Scientist: What stands out at this site on cathepsin L.1, a cysteine protease of the papain family?

Colleague: A phenylalanine on the target that both antibody chains pack against. Here are the sequences, numbered sequentially along each chain rather than by an antibody scheme.

Target, cathepsin L.1: MSIRNKYRFLVAILFFDFLFSDGQCRYNPGNIGAKCTGYVDVNQGDEDALKEAVATIGPVSVAIDAFSPSFQFYDSGVYDEPECSSTFLTHGVLAVGYGTENGQDYWLVKNSWGLGWGENGYIRMSRNKSNQCGIATKASYPLV

Starting antibody, heavy and light variable domains: VH: EVKLQESGGGLVQPGGSLKLSCATSGFTFISYSMYWVRQTPEKRLEWVAYINGGGNYKYYPDTVKGRFTISRDNAKNTLYLQMSRLKSEDTAMYYCARLDGGISLDYWGQGTTVTVSS VL: DIVLTQSPSSLSASLGDTITITCHASQNIRKKISWYQQKPGNIPKLLIYKADFLQTGVPSRFSGSGSGTGFTLTISSLQPEDIATYYCQQVKTPQITFGGGTKLEIK

Here is the predicted structure of the unmutated complex.
Amino acid sequence: MSIRNKYRFLVAILFFDFLFSDGQCRYNPGNIGAKCTGYVDVNQGDEDALKEAVATIGPVSVAIDAFSPSFQFYDSGVYDEPECSSTFLTHGVLAVGYGTENGQDYWLVKNSWGLGWGENGYIRMSRNKSNQCGIATKASYPLV
Amino acid sequence: EVKLQESGGGLVQPGGSLKLSCATSGFTFISYSMYWVRQTPEKRLEWVAYINGGGNYKYYPDTVKGRFTISRDNAKNTLYLQMSRLKSEDTAMYYCARLDGGISLDYWGQGTTVTVSS
Amino acid sequence: DIVLTQSPSSLSASLGDTITITCHASQNIRKKISWYQQKPGNIPKLLIYKADFLQTGVPSRFSGSGSGTGFTLTISSLQPEDIATYYCQQVKTPQITFGGGTKLEIK
């Protein structure tokens, strides 16, 4: 089983379970220099809240609908898939940044499918297009 | 380890039907889009069907559209190809193949031979 | 459909040679091309993806290059086990297509 397969399926499941189980850190206290005390859920569907979290905290765990062939075959540019679901989430990824290109807002998203996929392992996903693909539906980050 | 094993090939008369199966193991099947790819006697490689992980997107080239149907049973980790109205030009080795993230076909089965006698 | 024109169709070379195989796409596919090796009696094996990424376990004497419409597979220091047919394949859309193949013979 490749690491990419494991992340593709398990991350989506773990994100849902993890978000619903919120507040409890599974970090071992023996690691000096880092201690997790819980998790913060971003307000469901709130892309402005997600933007603030990414800007102030850094990488935010998100879940998305990635079943569309257009996601699988993504190569470059700002991804815009009106047929994806904002509520049926299939894949967990990291929102690591945001920006605007030619008037289109986007999320910079790190995928787990290797450097050969997309823009060196990243995808720029439409931002402020009605929570497209559910990027802000189940977003969270750990408290350290 | 990733394993793909085709079965169901054989000799069929023109106009006949055949159903191919591809048993998979060693990976999370539903996470992967799958292809059927055939190799003709002239050694050319041709895609004949695509299906996404959920099974709700299916694509075919014009040469087989309306005659071939791809499907998957994610509970049984099995891919299928239903072939109907077979023609002599459908004679080939049929492979199932795994699509790795829209990048490449990283694993292929051993193939099953379909011969359509004319 | 995106047509891939592969050349040459066959090639004869000596052990230790460096050879190149080309693949031309009928439209811009950026770097969405893969190369496969099929040894006699065997199934196709992935060598190169996204034009120039080497698949795990493939010897470094294999390399790929190109972008847009022109792509090259290079094999340096030819070995006896490199006897095979080589195929390029585009993956820009779900309607994938293959080149016609290049049959490599040693000697």

That phenylalanine is target F73. H:Y50, H:L99, L:V91 and L:P94 all pack on it. Nearby, H:Y50, H:Y57 and H:Y59 cover target P69, while L:R30 pairs its positive charge with target D75. The heavy chain's third loop reaches target W117. Binder residues carry H: or L:, and target residues carry no prefix. Structures and outcomes alike are computed by a prediction model; no experiment has tested them.

Scientist: The first mutant has two swaps: Y to N at position H:32, in CDR-H1, and K to Y at position L:32, in CDR-L1. How does it fare?

Colleague: It is a poorer predicted binder than the starting design, which stays the current lead. H:32 has no steady target contact before or after. L:K32 packs on target D75, and so does the tyrosine, but tyrosine lacks lysine's positive charge beside that acid, which may contribute. The whole pose also shifts, and L:K50 loses a hydrogen bond to the backbone of target G118. The two swaps can't be separated.

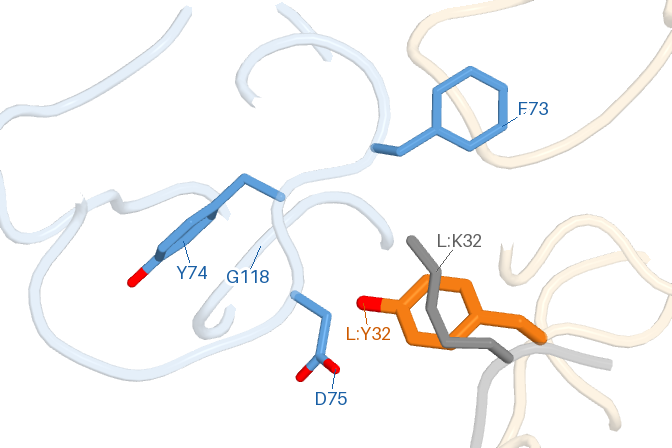
K to Y at position L:32, with the old side chain in gray, the new one in orange and target residues F73, Y74, D75 and G118 in blue. The close-ups each come from a single predicted structure, whose polar contacts are dashed; some don't hold up in repeat predictions, and the text doesn't count them.

Scientist: Next, G to S at position H:101, in CDR-H3, together with K to L at position L:50, in CDR-L2?

Colleague: Predicted affinity stays about level, so the current lead is unchanged. H:G101 uses its backbone to hydrogen-bond target W117; the serine packs on target W113 instead. L:K50's side chain bonds to the backbone of target G116 and G118, and leucine, with no polar group to offer, keeps only the packing on G116. A gain at one position may offset a loss at the other, but the pair can't show that.

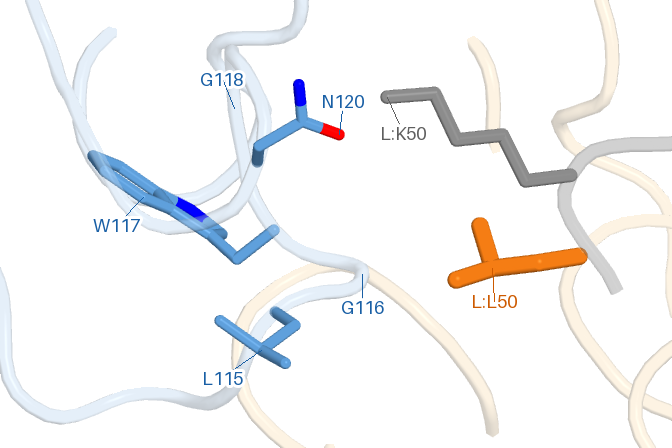
K to L at position L:50, near target residues L115, G116, W117, G118 and N120.

Scientist: What about Y to M at position H:59, in CDR-H2, with R to K at position H:98, at the start of CDR-H3?

Colleague: The modelled interface deteriorates, and the current lead stands. Methionine still packs on target P69, as the tyrosine does, but it is not aromatic, which may make it a poorer partner for the proline. H:98 has no steady contact with either residue. L:F53 also loses its packing on target L115 and G116. Which swap does the harm remains open.

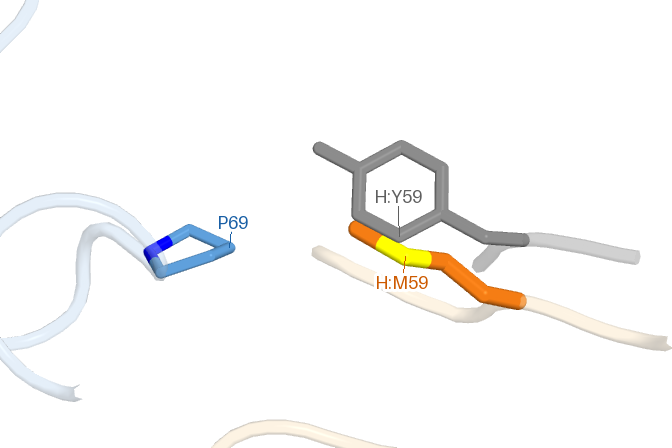
Y to M at position H:59, facing target residue P69.

Scientist: Now a single swap: Y to S at position H:50, in CDR-H2?

Colleague: This mutant is predicted to bind far worse, and it is not carried forward. H:Y50 packs on both target P69 and F73, at the center of the greasy patch. Serine is small and polar and makes no steady contact with either. The likely reason is the lost aromatic bulk; the pose shifts as well, and L:F53 comes away from target L115 and G116.

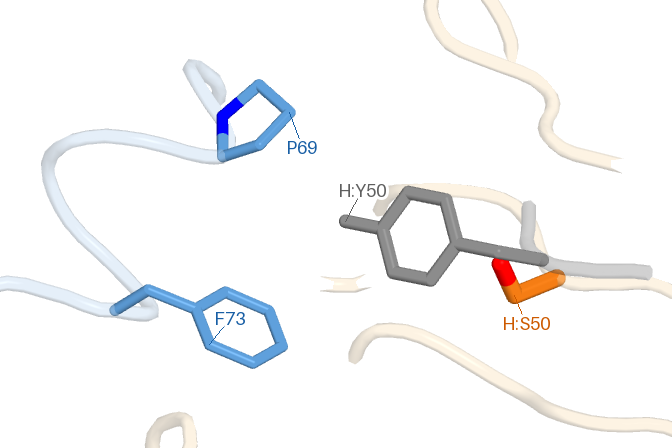
Y to S at position H:50, beside target residues P69 and F73.

Scientist: And at the same position, Y to W at H:50?

Colleague: The predicted effect is negative, though milder than with serine. Tryptophan keeps the packing on target P69 and F73, so aromatic contact alone isn't enough. It is larger than tyrosine, and that extra size may disturb the neighbors: H:G102 loses its backbone-to-backbone hydrogen bond with target Q72, and L:F53 again loses its packing. New contacts from H:S33 to target Q72 and from H:Y57 to target F67 don't make up for it. The current lead keeps its tyrosine.

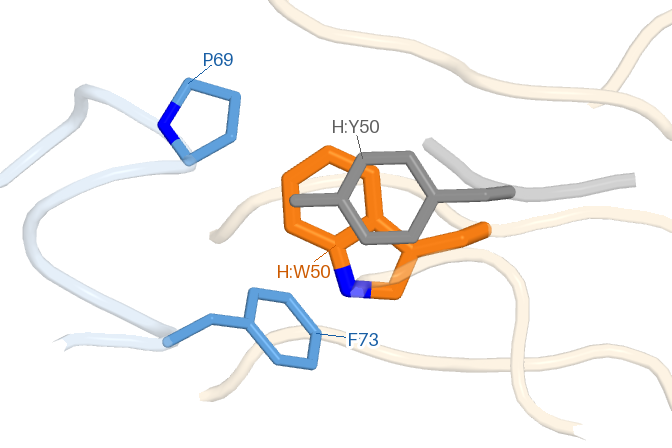
Y to W at position H:50, beside target residues P69 and F73.

Scientist: G to L at position H:54, also in CDR-H2?

Colleague: There is no real change in predicted binding, and the current lead stays as it is. H:G54 only grazes target F67, whereas leucine packs on both F67 and F88. The added greasy contact brings no predicted gain, and the contacts don't say why.

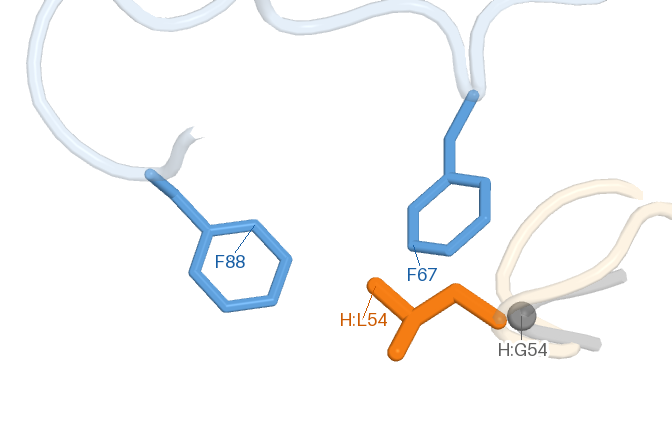
G to L at position H:54, near target residues F67 and F88.

Scientist: Then Y to S at position H:32, in CDR-H1, with Y to L at position H:57, in CDR-H2?

Colleague: Predicted affinity falls a long way, so neither swap is kept. H:32 again has no steady target contact. At H:57, leucine still packs on target P69, but without tyrosine's ring or hydroxyl, a plausible part of the loss. L:P94 gains packing on P69, while L:F53 loses L115 and G116. The swaps came together, so the blame can't be assigned.

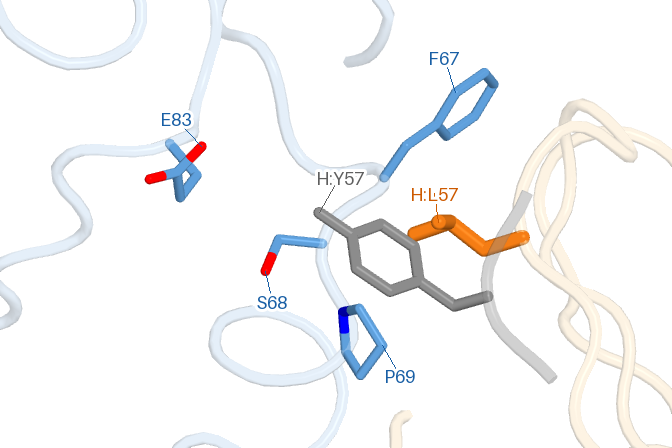
Y to L at position H:57, near target residues F67, S68, P69 and E83.

Scientist: The next mutant has S to T at position H:31, in CDR-H1, and G to S at position H:101, in CDR-H3?

Colleague: It is predicted to bind about as well as the current lead, which doesn't change. H:T31 makes only slight contact with target Q72, where the serine has no steady contact. H:S101 packs on target W113 and this time keeps the backbone hydrogen bond to W117. A serine side chain may simply be too small to gain much from a tryptophan.

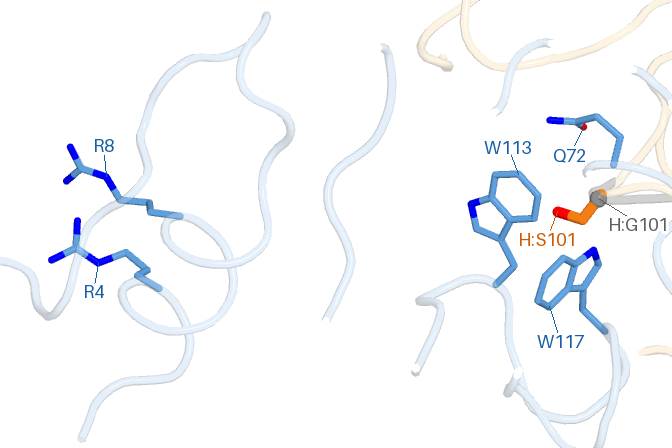
G to S at position H:101, near target residues R4, R8, Q72, W113 and W117.

Scientist: And G to Y at that same position, H:101, on its own?

Colleague: This one is a better predicted binder and becomes the current lead. The tyrosine packs on target W113 while its backbone still bonds to W117, so a contact is added and none is given up. An aromatic ring against a tryptophan is a favorable pairing, which probably explains the gain.

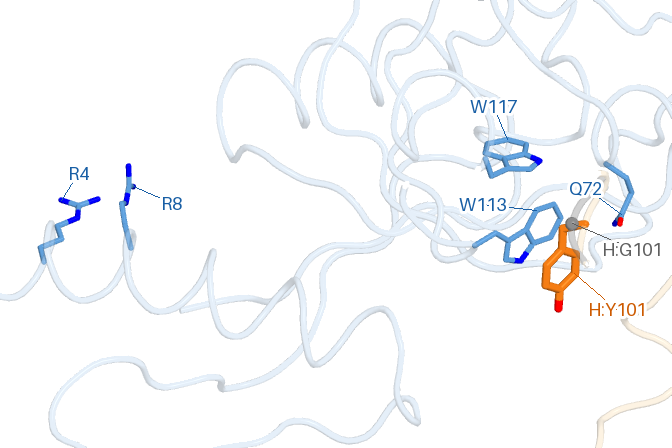
G to Y at position H:101, near target residues R4, R8, Q72, W113 and W117.

Scientist: From that lead, Y to M at position H:35, at the end of CDR-H1, with Y to M at position H:101?

Colleague: The modelled interface deteriorates badly, and the lead keeps both tyrosines. H:Y35 brushes target F73; the methionine has no steady contact. H:M101 still packs on W113 but loses the backbone bond to W117. L:V91 also loses its packing on F73. Replacing two aromatic residues with flexible chains may be the cause, but the shares can't be split.

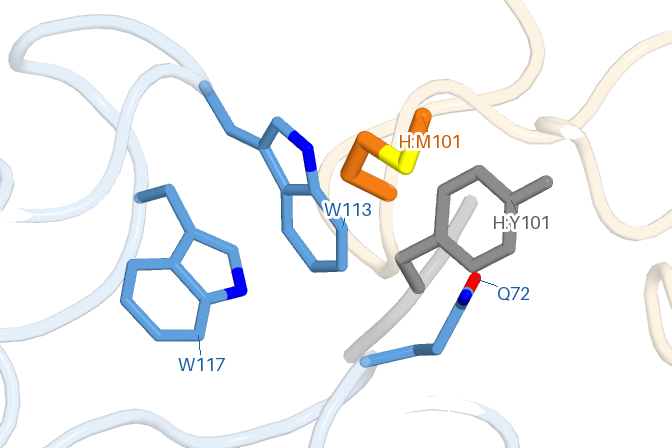
Y to M at position H:101, near target residues Q72, W113 and W117.

Scientist: Two more in CDR-H3: L to M at position H:99 and G to R at position H:102?

Colleague: The predicted effect is strongly negative, and the current lead stands. H:M99 still packs on target F73. H:G102, however, loses its backbone-to-backbone bond with target Q72, and the arginine only skims W113. A large charged side chain in place of glycine may push the loop out of place, since H:Y101 loses its bond to W117 and H:Y50 loses F73. That is an inference from a paired change.

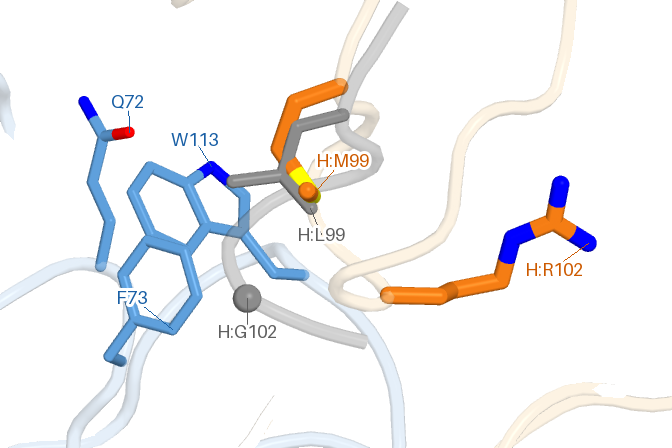
L to M at position H:99 and G to R at position H:102, near target residues Q72, F73 and W113.

Scientist: G to P at position H:53, in CDR-H2, with V to S at position L:91, in CDR-L3?

Colleague: Predicted affinity rises, and both swaps enter the current lead. H:G53 barely meets target F67, while proline packs on F67 and Q72. On the light chain, serine only touches the edge of target F73, where valine packs on it. The new proline surface may outweigh that loss, but neither swap is tested alone.

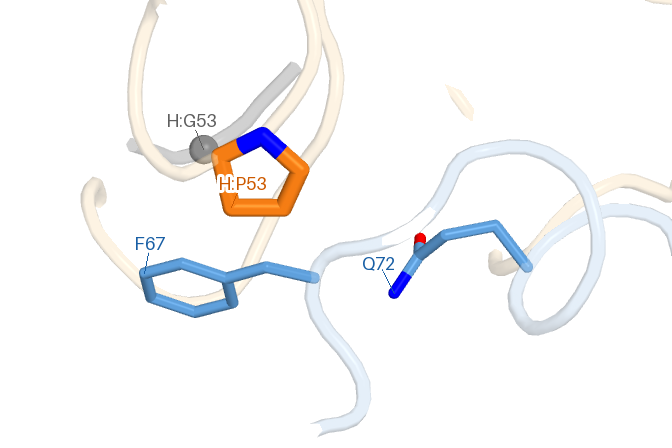
G to P at position H:53, near target residues F67 and Q72.

Scientist: Now L to V at position H:99 and Y to L at position H:101, both in CDR-H3?

Colleague: This mutant is a much poorer predicted binder, so neither swap is kept. Valine is shorter than leucine and hardly reaches target F73. H:L101 packs on W113 but lacks an aromatic ring, and the backbone bond to W117 is gone. Both losses may matter. New packing by H:Y57 on target S68 and by L:S91 on F73 doesn't rescue it.

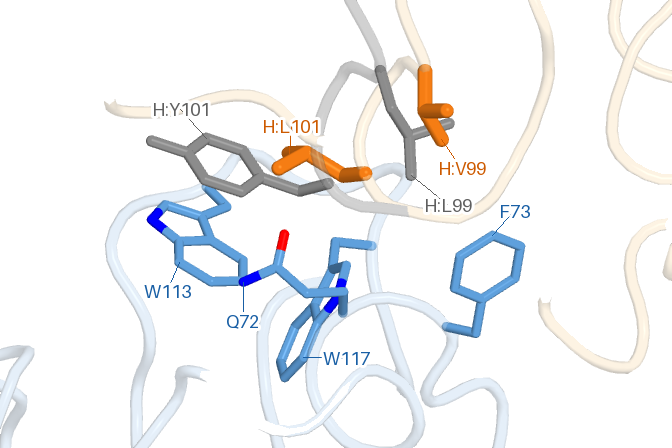
Y to L at position H:101 and L to V at position H:99, near target residues Q72, F73, W113 and W117.

Scientist: S to Y at position H:33, in CDR-H1, alone?

Colleague: It is predicted to bind far worse, despite gaining contacts. H:S33 only grazes target Q72; the tyrosine packs on P69 and Q72 and its side chain bonds to the backbone of F67. But H:Y50 loses P69 and F73, and H:N52 loses its own bond to F67's backbone. The bulky newcomer seems to crowd out residues already doing those jobs. The current lead keeps serine.

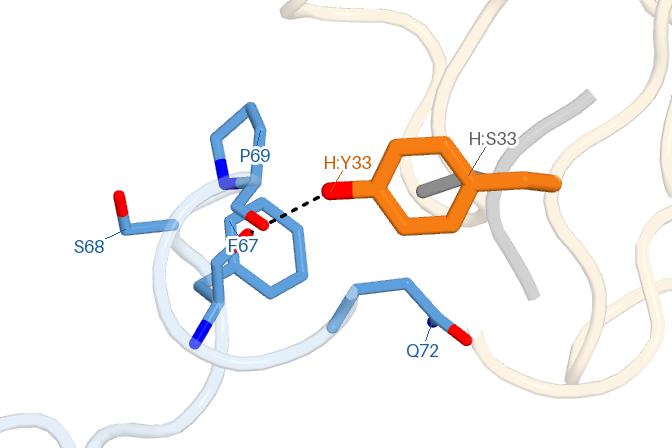
S to Y at position H:33, near target residues F67, S68, P69 and Q72.

Scientist: Y to V at position H:101, with F to T at position L:53, in CDR-L2?

Colleague: Predicted affinity drops sharply, and the lead is unchanged. H:V101 packs on target W113 but is small and not aromatic, and the bond to W117 disappears. L:F53 packs on L115 and G116, while the smaller, more polar threonine has no steady contact. H:G102 also loses its bond with Q72. Either swap could be responsible.

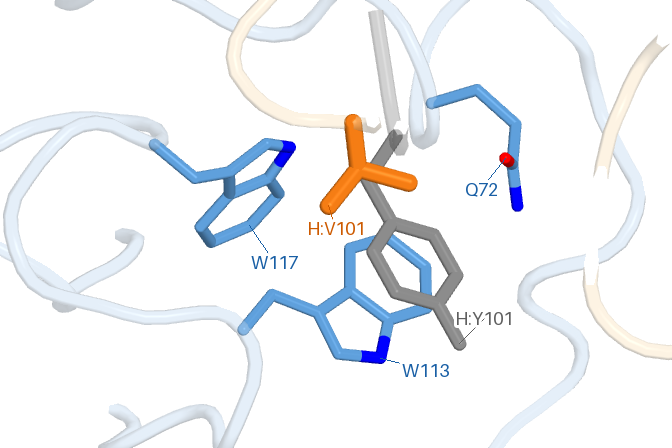
Y to V at position H:101, near target residues Q72, W113 and W117.

Scientist: At the same heavy-chain position, Y to F at H:101 by itself?

Colleague: Predicted binding is about the same, so tyrosine stays in the lead. Phenylalanine keeps the ring on target W113, which may be what matters most, since the backbone bond to W117 is lost without a clear penalty. H:Y57 gains a hydrogen bond to target E83, which may help to compensate.

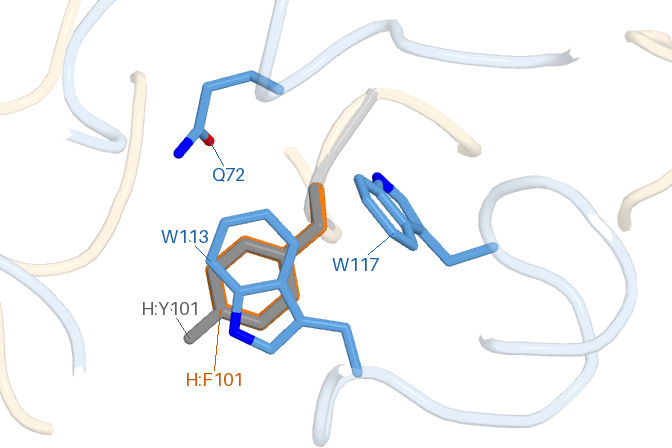
Y to F at position H:101, near target residues Q72, W113 and W117.

Scientist: And L to I at position H:99, alone?

Colleague: The modelled interface improves, and isoleucine joins the current lead. Both residues pack on target F73 and are alike in size and greasiness, differing in where the chain branches. The listed contacts don't explain the gain.

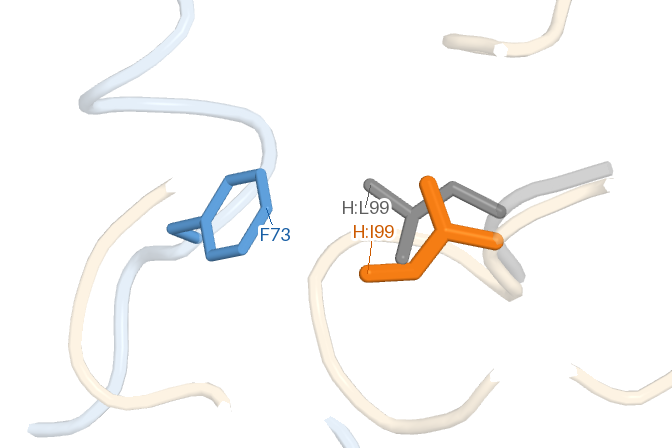
L to I at position H:99, facing target residue F73.

Scientist: So which design is the overall best?

Colleague: The current lead after that swap. It carries Y at H:101, P at H:53, S at L:91 and I at H:99, and is predicted to bind far better than the starting design.

Final antibody, heavy and light variable domains: VH: EVKLQESGGGLVQPGGSLKLSCATSGFTFISYSMYWVRQTPEKRLEWVAYINPGGNYKYYPDTVKGRFTISRDNAKNTLYLQMSRLKSEDTAMYYCARIDYGISLDYWGQGTTVTVSS VL: DIVLTQSPSSLSASLGDTITITCHASQNIRKKISWYQQKPGNIPKLLIYKADFLQTGVPSRFSGSGSGTGFTLTISSLQPEDIATYYCQQSKTPQITFGGGTKLEIK

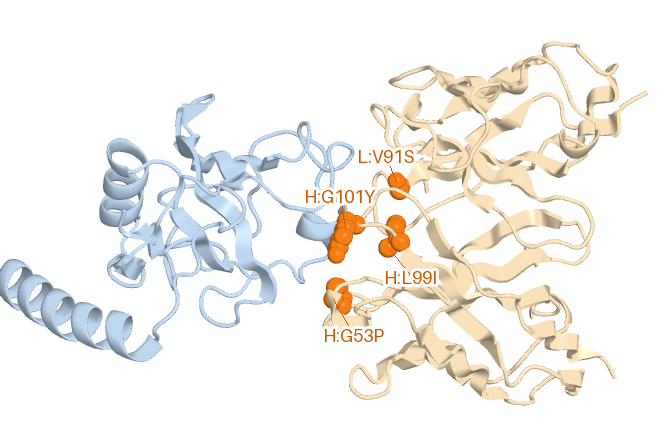
The whole final complex, with the target in pale blue, the binder in pale orange and the side chains that differ from the start as orange spheres.

Scientist: What does this target want from a binder?

Colleague: The predictions favor an aromatic, greasy center. At H:50, tyrosine suits target P69 and F73: serine is far too small, and tryptophan also does worse. Tyrosines at H:57 and H:59 look worth keeping over P69, though their replacements were tested only in pairs. At H:99, isoleucine is favored against F73; valine and methionine appear only in mutants that do far worse, each with another swap.

At H:101, the predictions favor a ring against target W113. Tyrosine beats glycine, phenylalanine matches tyrosine, and serine brings no clear gain. Methionine, leucine and valine all sit in much poorer mutants, but never alone. Beside it, glycine at H:102 is the safer choice, as the only replacement, arginine, comes with a large loss.

At the edge, proline at H:53 is favored along with serine at L:91, as a pair. H:33 should stay small, because tyrosine there displaces H:Y50 and H:N52. On the light chain, positive charge suits target D75: L:R30 and L:K50 form salt bridges with it in the final model, and L:K32 packs on it. That lesson is softer, since L:R30 is never varied and the lysines change only in pairs. Above all, a new contact is worth little if it dislodges an old one, and even a harmless one, like leucine at H:54, may add nothing.